User: The target is acylphosphatase from Kipferlia bialata.

Target sequence (residues cited without a prefix): MQAAAFRVTGRVQGVWMRKYTREAALKNGAKGYVENMPDGSVAGWAMCDAEGLSHFEAFLHEGSPGARVETVEMEPMTDTGILYILC

Starting antibody Fv (chains H: and L:, each numbered sequentially): VH: EVQLVESGGGLVQPKGSLKLSCAASGFTFSNYYMNWVRQAPGKGLEWVARILNKLFNYATYYADSVKDRFTISRDDSQSMLYLQMNNLKTEDTAMYYCVREERIAGYLLSARYLDYWGQGTLVTVSA VL: DIQMTQSTSSLSASLGDRVTISCRASQDIEYALNWYQQKPDGTVKVLIYYASELQSGVPSRFSGSGSGTDYSLTISNLEQEDIATYFCQQSESSLGTFGGGTKLEIK

Advisor: All structures and binding effects here are inferred by computation, not observed.

User: L:Ser94, in CDR-L3, hydrogen-bonds to the backbone of Asn36. Does L:S94A bring about stronger binding than the starting template has?

Advisor: No, predicted binding weakens, and the mutant cannot be placed reliably on the target. Alanine has no hydroxyl, so the lost hydrogen bond is the likely cause.

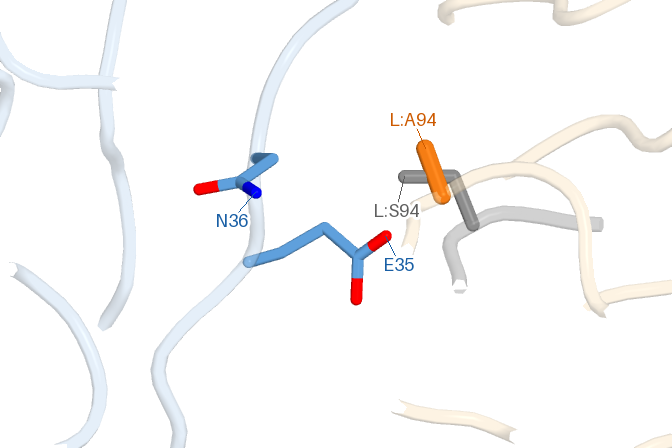
L:S94A near Glu35 and Asn36, with the old side chain gray, the new one orange and target residues blue. Each close-up shows one of several predicted models, with close polar atoms joined by dashes; some don't hold up in repeat predictions, and the text doesn't count them.

User: H:Asn31 grazes Gly81, H:Tyr33 rests on the target's Tyr33, and H:Ala105 lies against Trp45 and Leu86. Assess whether H:N31H/H:Y33W/H:A105V damages binding.

Advisor: It doesn't; modelled binding is stable, and the template stays. The histidine meets Gly81 and Ile85, the tryptophan adds Glu35, and the valine adds Gly32 and Tyr33. However, H:Arg112 loses its hydrogen bond to Tyr33, which may offset the extra packing.

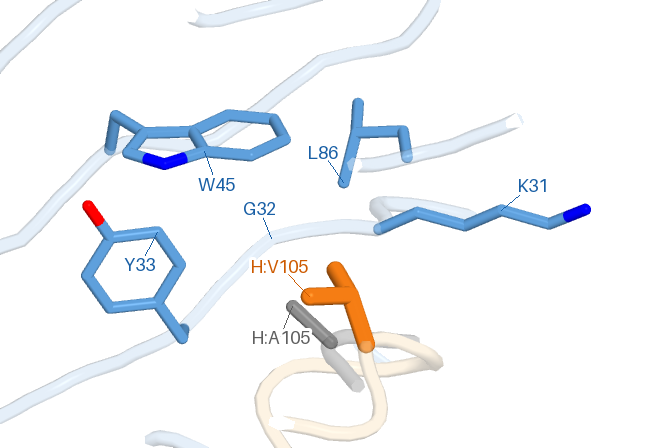
H:A105V with Lys31, Gly32, Tyr33, Trp45 and Leu86.

User: H:Ala59, in CDR-H2, sits against Pro38. Say we engineered H:A59W into the binder. Gain, loss, or no real change?

Advisor: A large predicted loss, with no dependable model of the complex. There is probably no room for an indole ring so close to the Pro38 loop.

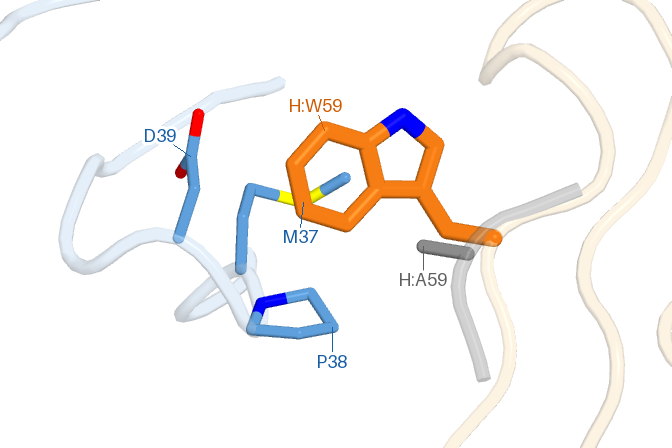
H:A59W beside Met37, Pro38 and Asp39.

User: H:Arg50 forms a salt bridge with Glu35, while H:Phe56 covers Met37, Ala43, Gly44 and Trp45. Does H:R50Y/H:F56R strengthen binding?

Advisor: No, computed binding weakens sharply, and no convincing pose emerges. One edit removes a charge partner for Glu35 and the other puts a charge on a largely nonpolar patch. Either could be responsible.

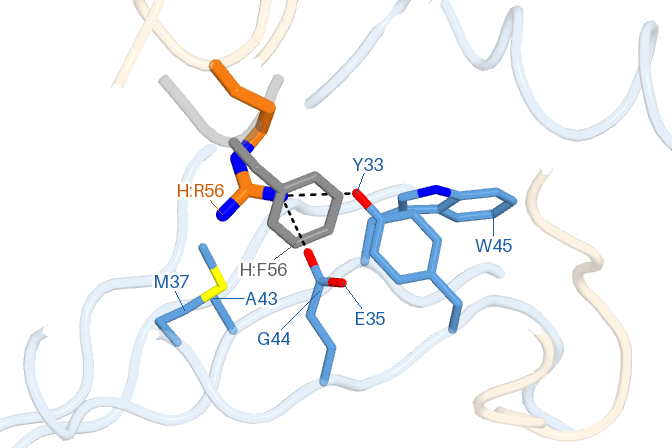
H:F56R with Tyr33, Glu35, Met37, Ala43, Gly44 and Trp45.

User: Assess whether H:R50H/H:L108A/L:S94G damages binding. H:Arg50 pairs with Glu35, H:Leu108 has no consistent contact, and L:Ser94 bonds to Asn36.

Advisor: It does; predicted binding suffers badly, and the pose is uncertain. Histidine is shorter than arginine and mostly neutral, and glycine has no hydroxyl. Both polar links probably go, though the edits cannot be judged separately.

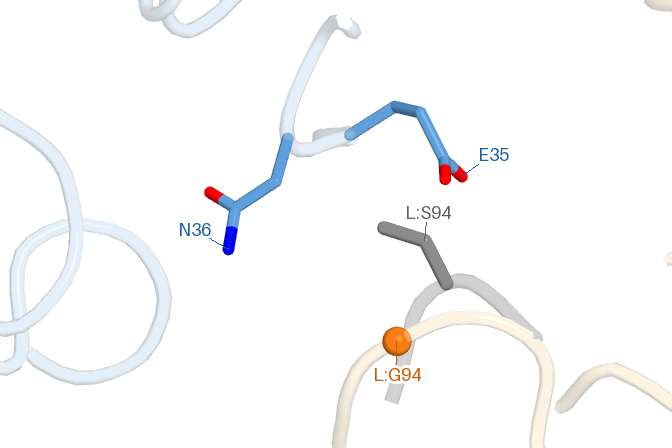
L:S94G near Glu35 and Asn36, with the mutant overlaid on the template's pose.

User: Say we made H:R50A alone, replacing that partner of Glu35. Gain, loss, or no real change?

Advisor: A large loss is predicted, again without a trustworthy pose. Removing this arginine is enough by itself. Since the mutants with tyrosine and histidine here also fare poorly, Glu35 appears to need a long, positive side chain at this position.

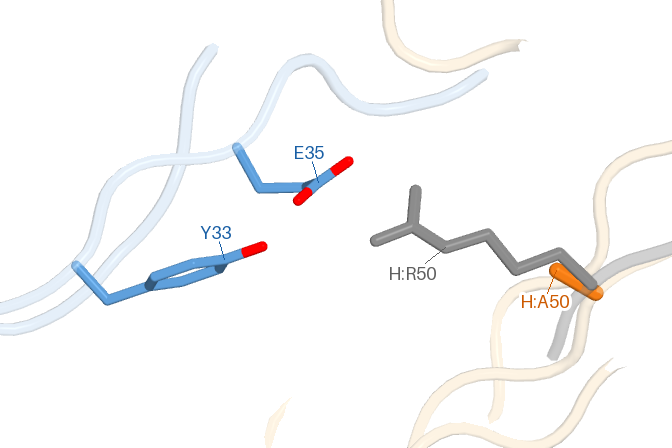
H:R50A near Tyr33 and Glu35, superposed on the template's pose.

User: H:Leu55, in CDR-H2, contacts Trp45 and Met77, and H:Ser110, in CDR-H3, just brushes Arg22. Does H:L55F/H:S110D bring about stronger binding?

Advisor: Yes, stronger binding is predicted, and this mutant becomes the template. The phenylalanine keeps the old contacts and adds Ala5 and Gly44, while the aspartate forms a salt bridge with Arg18. Some contacts elsewhere go, including H:Leu52 on Met37. A broader ring on the strands and an acid beside the basic helix could both help.

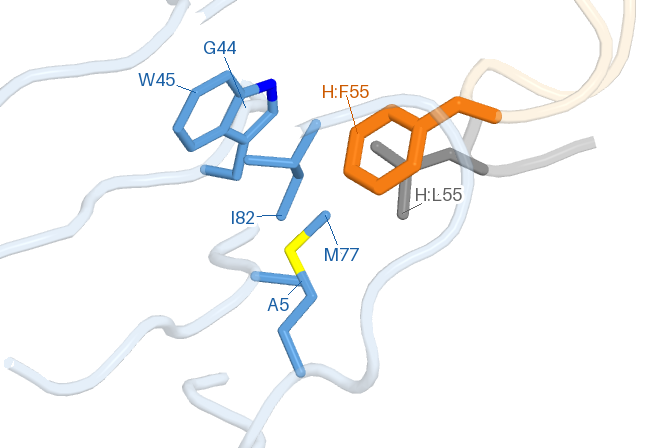
H:L55F with Ala5, Gly44, Trp45, Met77 and Ile82.

User: In CDR-H3, H:Arg103 leans on Tyr33, H:Arg112 sits near the like-charged Arg18, and both now pair with Glu35. Assess whether H:R103K/H:R112Y damages binding.

Advisor: It doesn't; computed binding holds steady, so the template is unchanged. The lysine keeps only Tyr33, and the tyrosine makes no lasting contact. These salt bridges seem more dispensable than that of H:Arg50, or relief from repulsion by Arg18 may compensate.

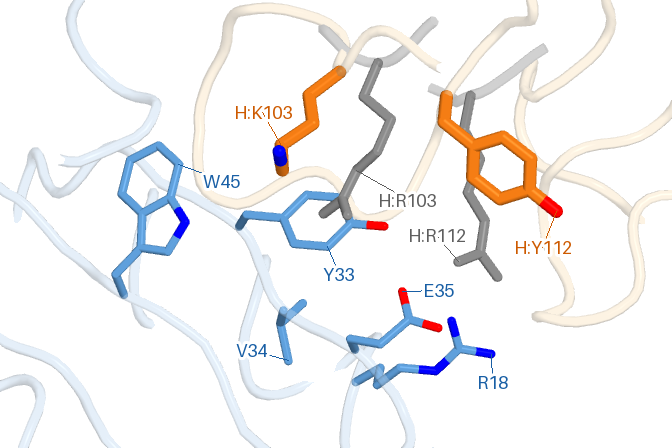
H:R103K/H:R112Y with Arg18, Tyr33, Val34, Glu35 and Trp45.

User: H:Tyr32 contacts Tyr84, H:Ala105 grazes Gly32 and Ile85, and H:Leu108 grazes Arg22. Say we introduced H:Y32F/H:A105M/H:L108T. Gain, loss, or no real change?

Advisor: A large modelled loss, with no reliable placement. The old contacts are too modest to explain it. Methionine might crowd the interface or threonine reshape CDR-H3, but neither is tested alone.

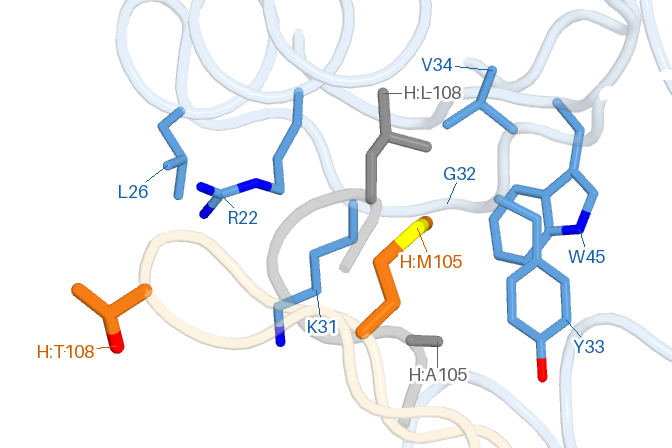
H:A105M/H:L108T near Arg22, Leu26, Lys31 through Val34, and Trp45, overlaid on the template's pose.

User: H:Arg103 still engages Tyr33 and Glu35. Does H:R103H strengthen binding?

Advisor: Yes, predicted binding is stronger, giving a new template. Histidine gives up the salt bridge but stays on Tyr33 and hydrogen-bonds to the backbone of Ile85. H:Leu109 also gains contact with Thr21 and Ala25, so the compact ring may let CDR-H3 settle closer to the helix.

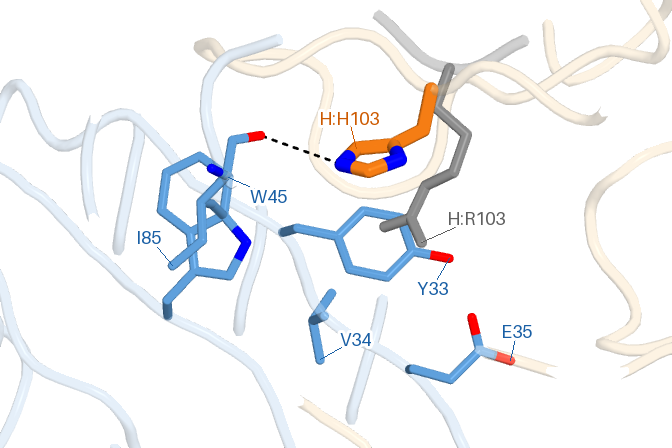
H:R103H with Tyr33, Val34, Glu35, Trp45 and Ile85.

User: H:Phe56 spans Tyr33, Glu35, Met37, Ala43 and Gly44. L:Glu30 pairs with Lys19, and L:Ser91 hardly reaches Arg18. Assess whether H:F56L/L:E30D/L:S91L damages binding.

Advisor: It does; binding is expected to suffer. H:Leu56 retains only Tyr33 and Met37, and neighboring H:Phe55 loses Ala5 and Gly44. L:Asp30 touches Trp16 and pairs with Lys19 and Arg22, while L:Leu91 remains marginal. Thinner CDR-H2 packing is the likeliest cause, though it is not isolated.

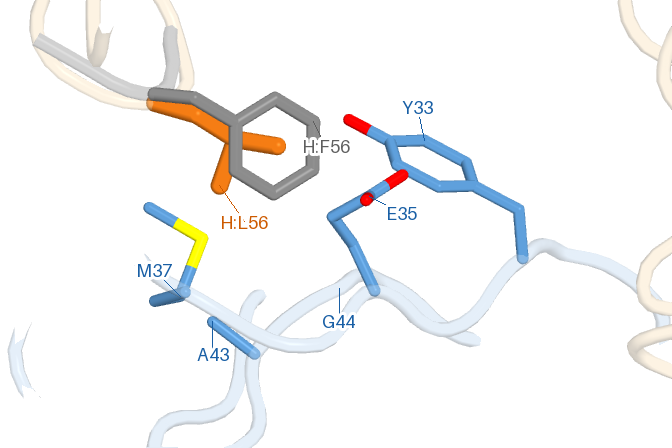
H:F56L with Tyr33, Glu35, Met37, Ala43 and Gly44.

User: Say we made only H:F56T, replacing the ring on that same patch. Gain, loss, or no real change?

Advisor: A large predicted loss, and the binder finds no settled position. Threonine is probably too small and polar to cover the patch. Together with the arginine and leucine mutants, this suggests a preference for a broad, nonpolar ring.

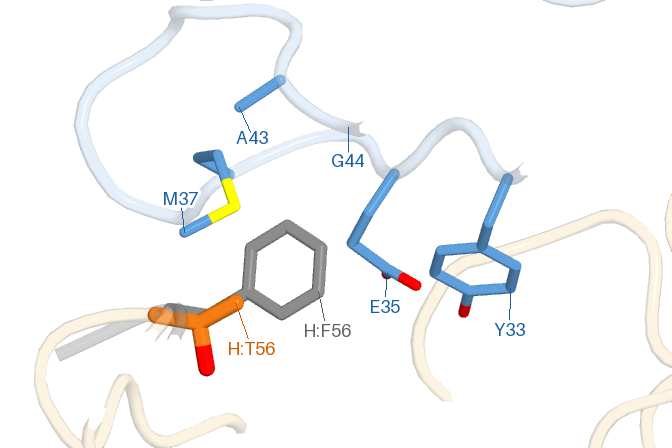
H:F56T near Tyr33, Glu35, Met37, Ala43 and Gly44, superposed on the template's pose.

User: Next door, H:Phe55 lies on Ala5, Gly44, Trp45, Met77 and Ile85. Does H:F55R bring about stronger binding?

Advisor: No, modelled binding weakens. Arginine keeps only Met77, and H:Phe56 loses contact with Glu35. A flexible, charged chain seems a poor match for this hydrophobic surface, where both leucine and phenylalanine reach Trp45.

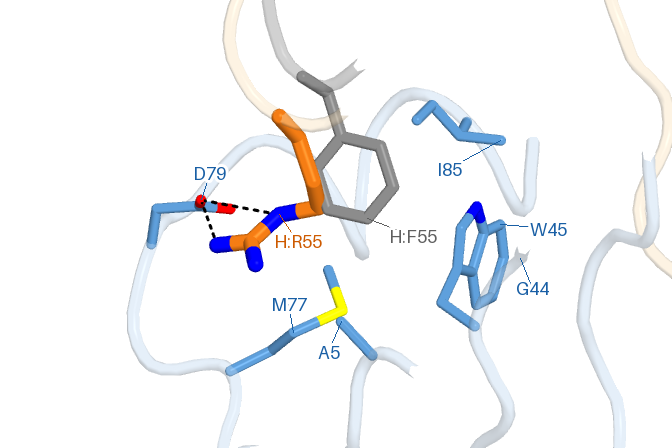
H:F55R with Ala5, Gly44, Trp45, Met77, Asp79 and Ile85.

User: H:Leu109, in CDR-H3, sits between the helix residues Thr21, Arg22 and Ala25 and the strand from Gly32 to Val34, with a backbone-to-backbone hydrogen bond to Val34. Assess whether H:L109W damages binding.

Advisor: It doesn't; predicted binding improves, and the edit joins the template. Tryptophan keeps those contacts, reaches the target's Phe6, Ala30, Lys31, Ala46 and Phe56, and hydrogen-bonds to the backbone of Ala30. It appears to fill a pocket that leucine only partly occupies, with a ring NH that suits the backbone there.

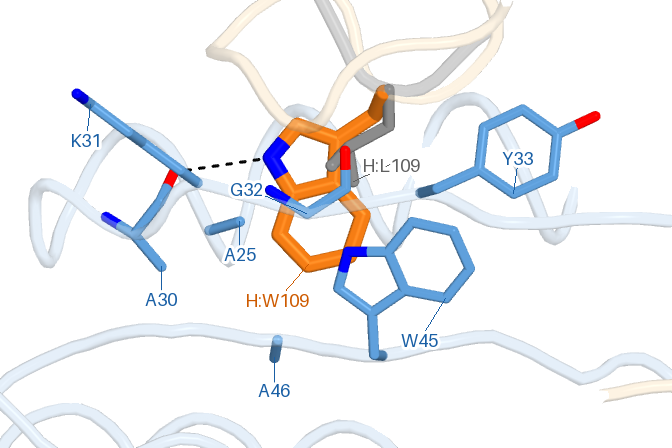
H:L109W with Ala25, Ala30, Lys31, Gly32, Tyr33, Trp45 and Ala46.

User: H:Ala111 only skims Tyr33. Say we engineered in H:A111K. Gain, loss, or no real change?

Advisor: No real change is computed, so the edit is not kept. The lysine has no persistent target contact and probably points into solvent.

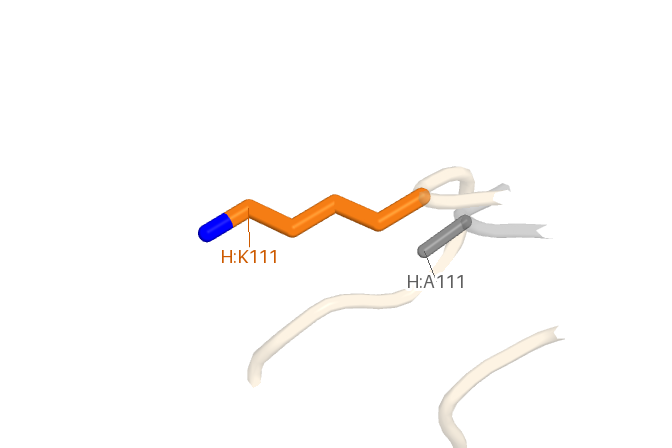
H:A111K, with no target residue near enough to draw.

User: H:Ile104 has no stable contact, H:Ala105 now rests on Trp45, and L:Glu30 on Trp16. Does H:I104V/H:A105V/L:E30D strengthen binding?

Advisor: Yes, stronger binding is predicted, and all three edits are kept. H:Val104 merely grazes Gly32, and H:Val105 grazes Ile85. L:Asp30 keeps Trp16, adds Lys19 and forms a salt bridge with Arg22. That charge pairing is a plausible reason, but the aspartate also appears in an earlier, weaker mutant and is never tested alone.

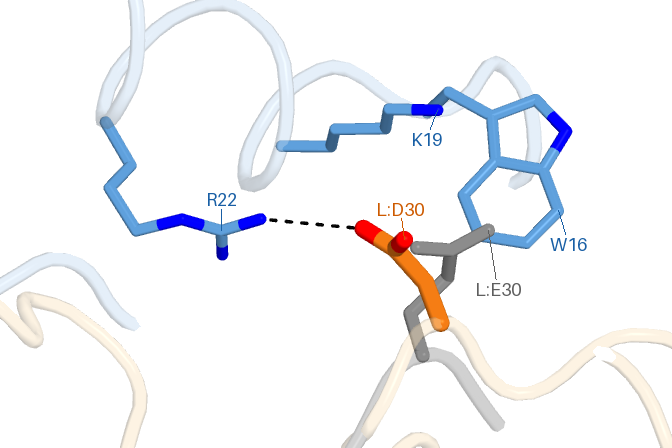
L:E30D with Trp16, Lys19 and Arg22.

User: Which design is best overall?

Advisor: This latest template, which carries H:L55F/H:R103H/H:I104V/H:A105V/H:L109W/H:S110D/L:E30D. It is predicted to bind far better than the start, with a confidently modelled interface.

Final sequence: VH: EVQLVESGGGLVQPKGSLKLSCAASGFTFSNYYMNWVRQAPGKGLEWVARILNKFFNYATYYADSVKDRFTISRDDSQSMLYLQMNNLKTEDTAMYYCVREEHVVGYLWDARYLDYWGQGTLVTVSA VL: DIQMTQSTSSLSASLGDRVTISCRASQDIDYALNWYQQKPDGTVKVLIYYASELQSGVPSRFSGSGSGTDYSLTISNLEQEDIATYFCQQSESSLGTFGGGTKLEIK

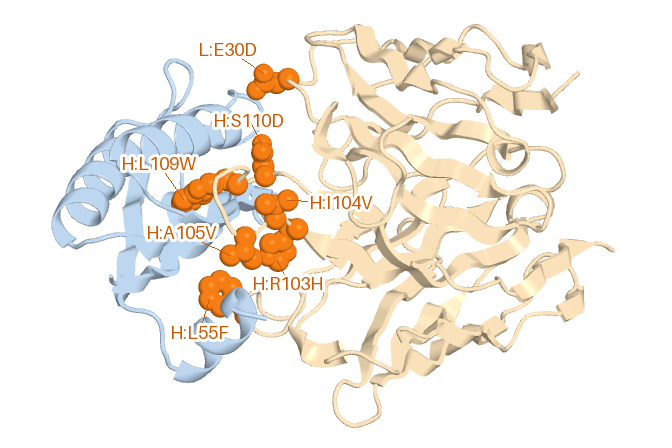
The final complex, with the target pale blue, the binder pale orange and side chains that differ from the start as orange spheres.

User: What does this target want from a binder?

Advisor: The predictions favor aromatic side chains on its nonpolar surfaces. H:Trp109 fills the pocket between helix and strand, H:Phe55 covers Trp45 and Met77, and H:Phe56 covers Met37, Ala43 and Gly44. Against Tyr33, H:His103 is preferred to arginine.

They also favor matched charges, above all H:Arg50 opposite Glu35. The basic helix is met by acids, with L:Glu92 on Arg18 and both H:Asp110 and L:Asp30 ending up on Arg22, although their individual contributions are untested.

Avoid replacing H:Arg50, putting charged or small polar residues at H:55 or H:56, and adding bulk at H:59 beside Pro38. Serine is also favored over alanine at L:94, although its hydrogen bond is not seen in the final model. Extra contacts alone do not guarantee a predicted gain, and a charge that misses the target, as at H:111, seems to offer little.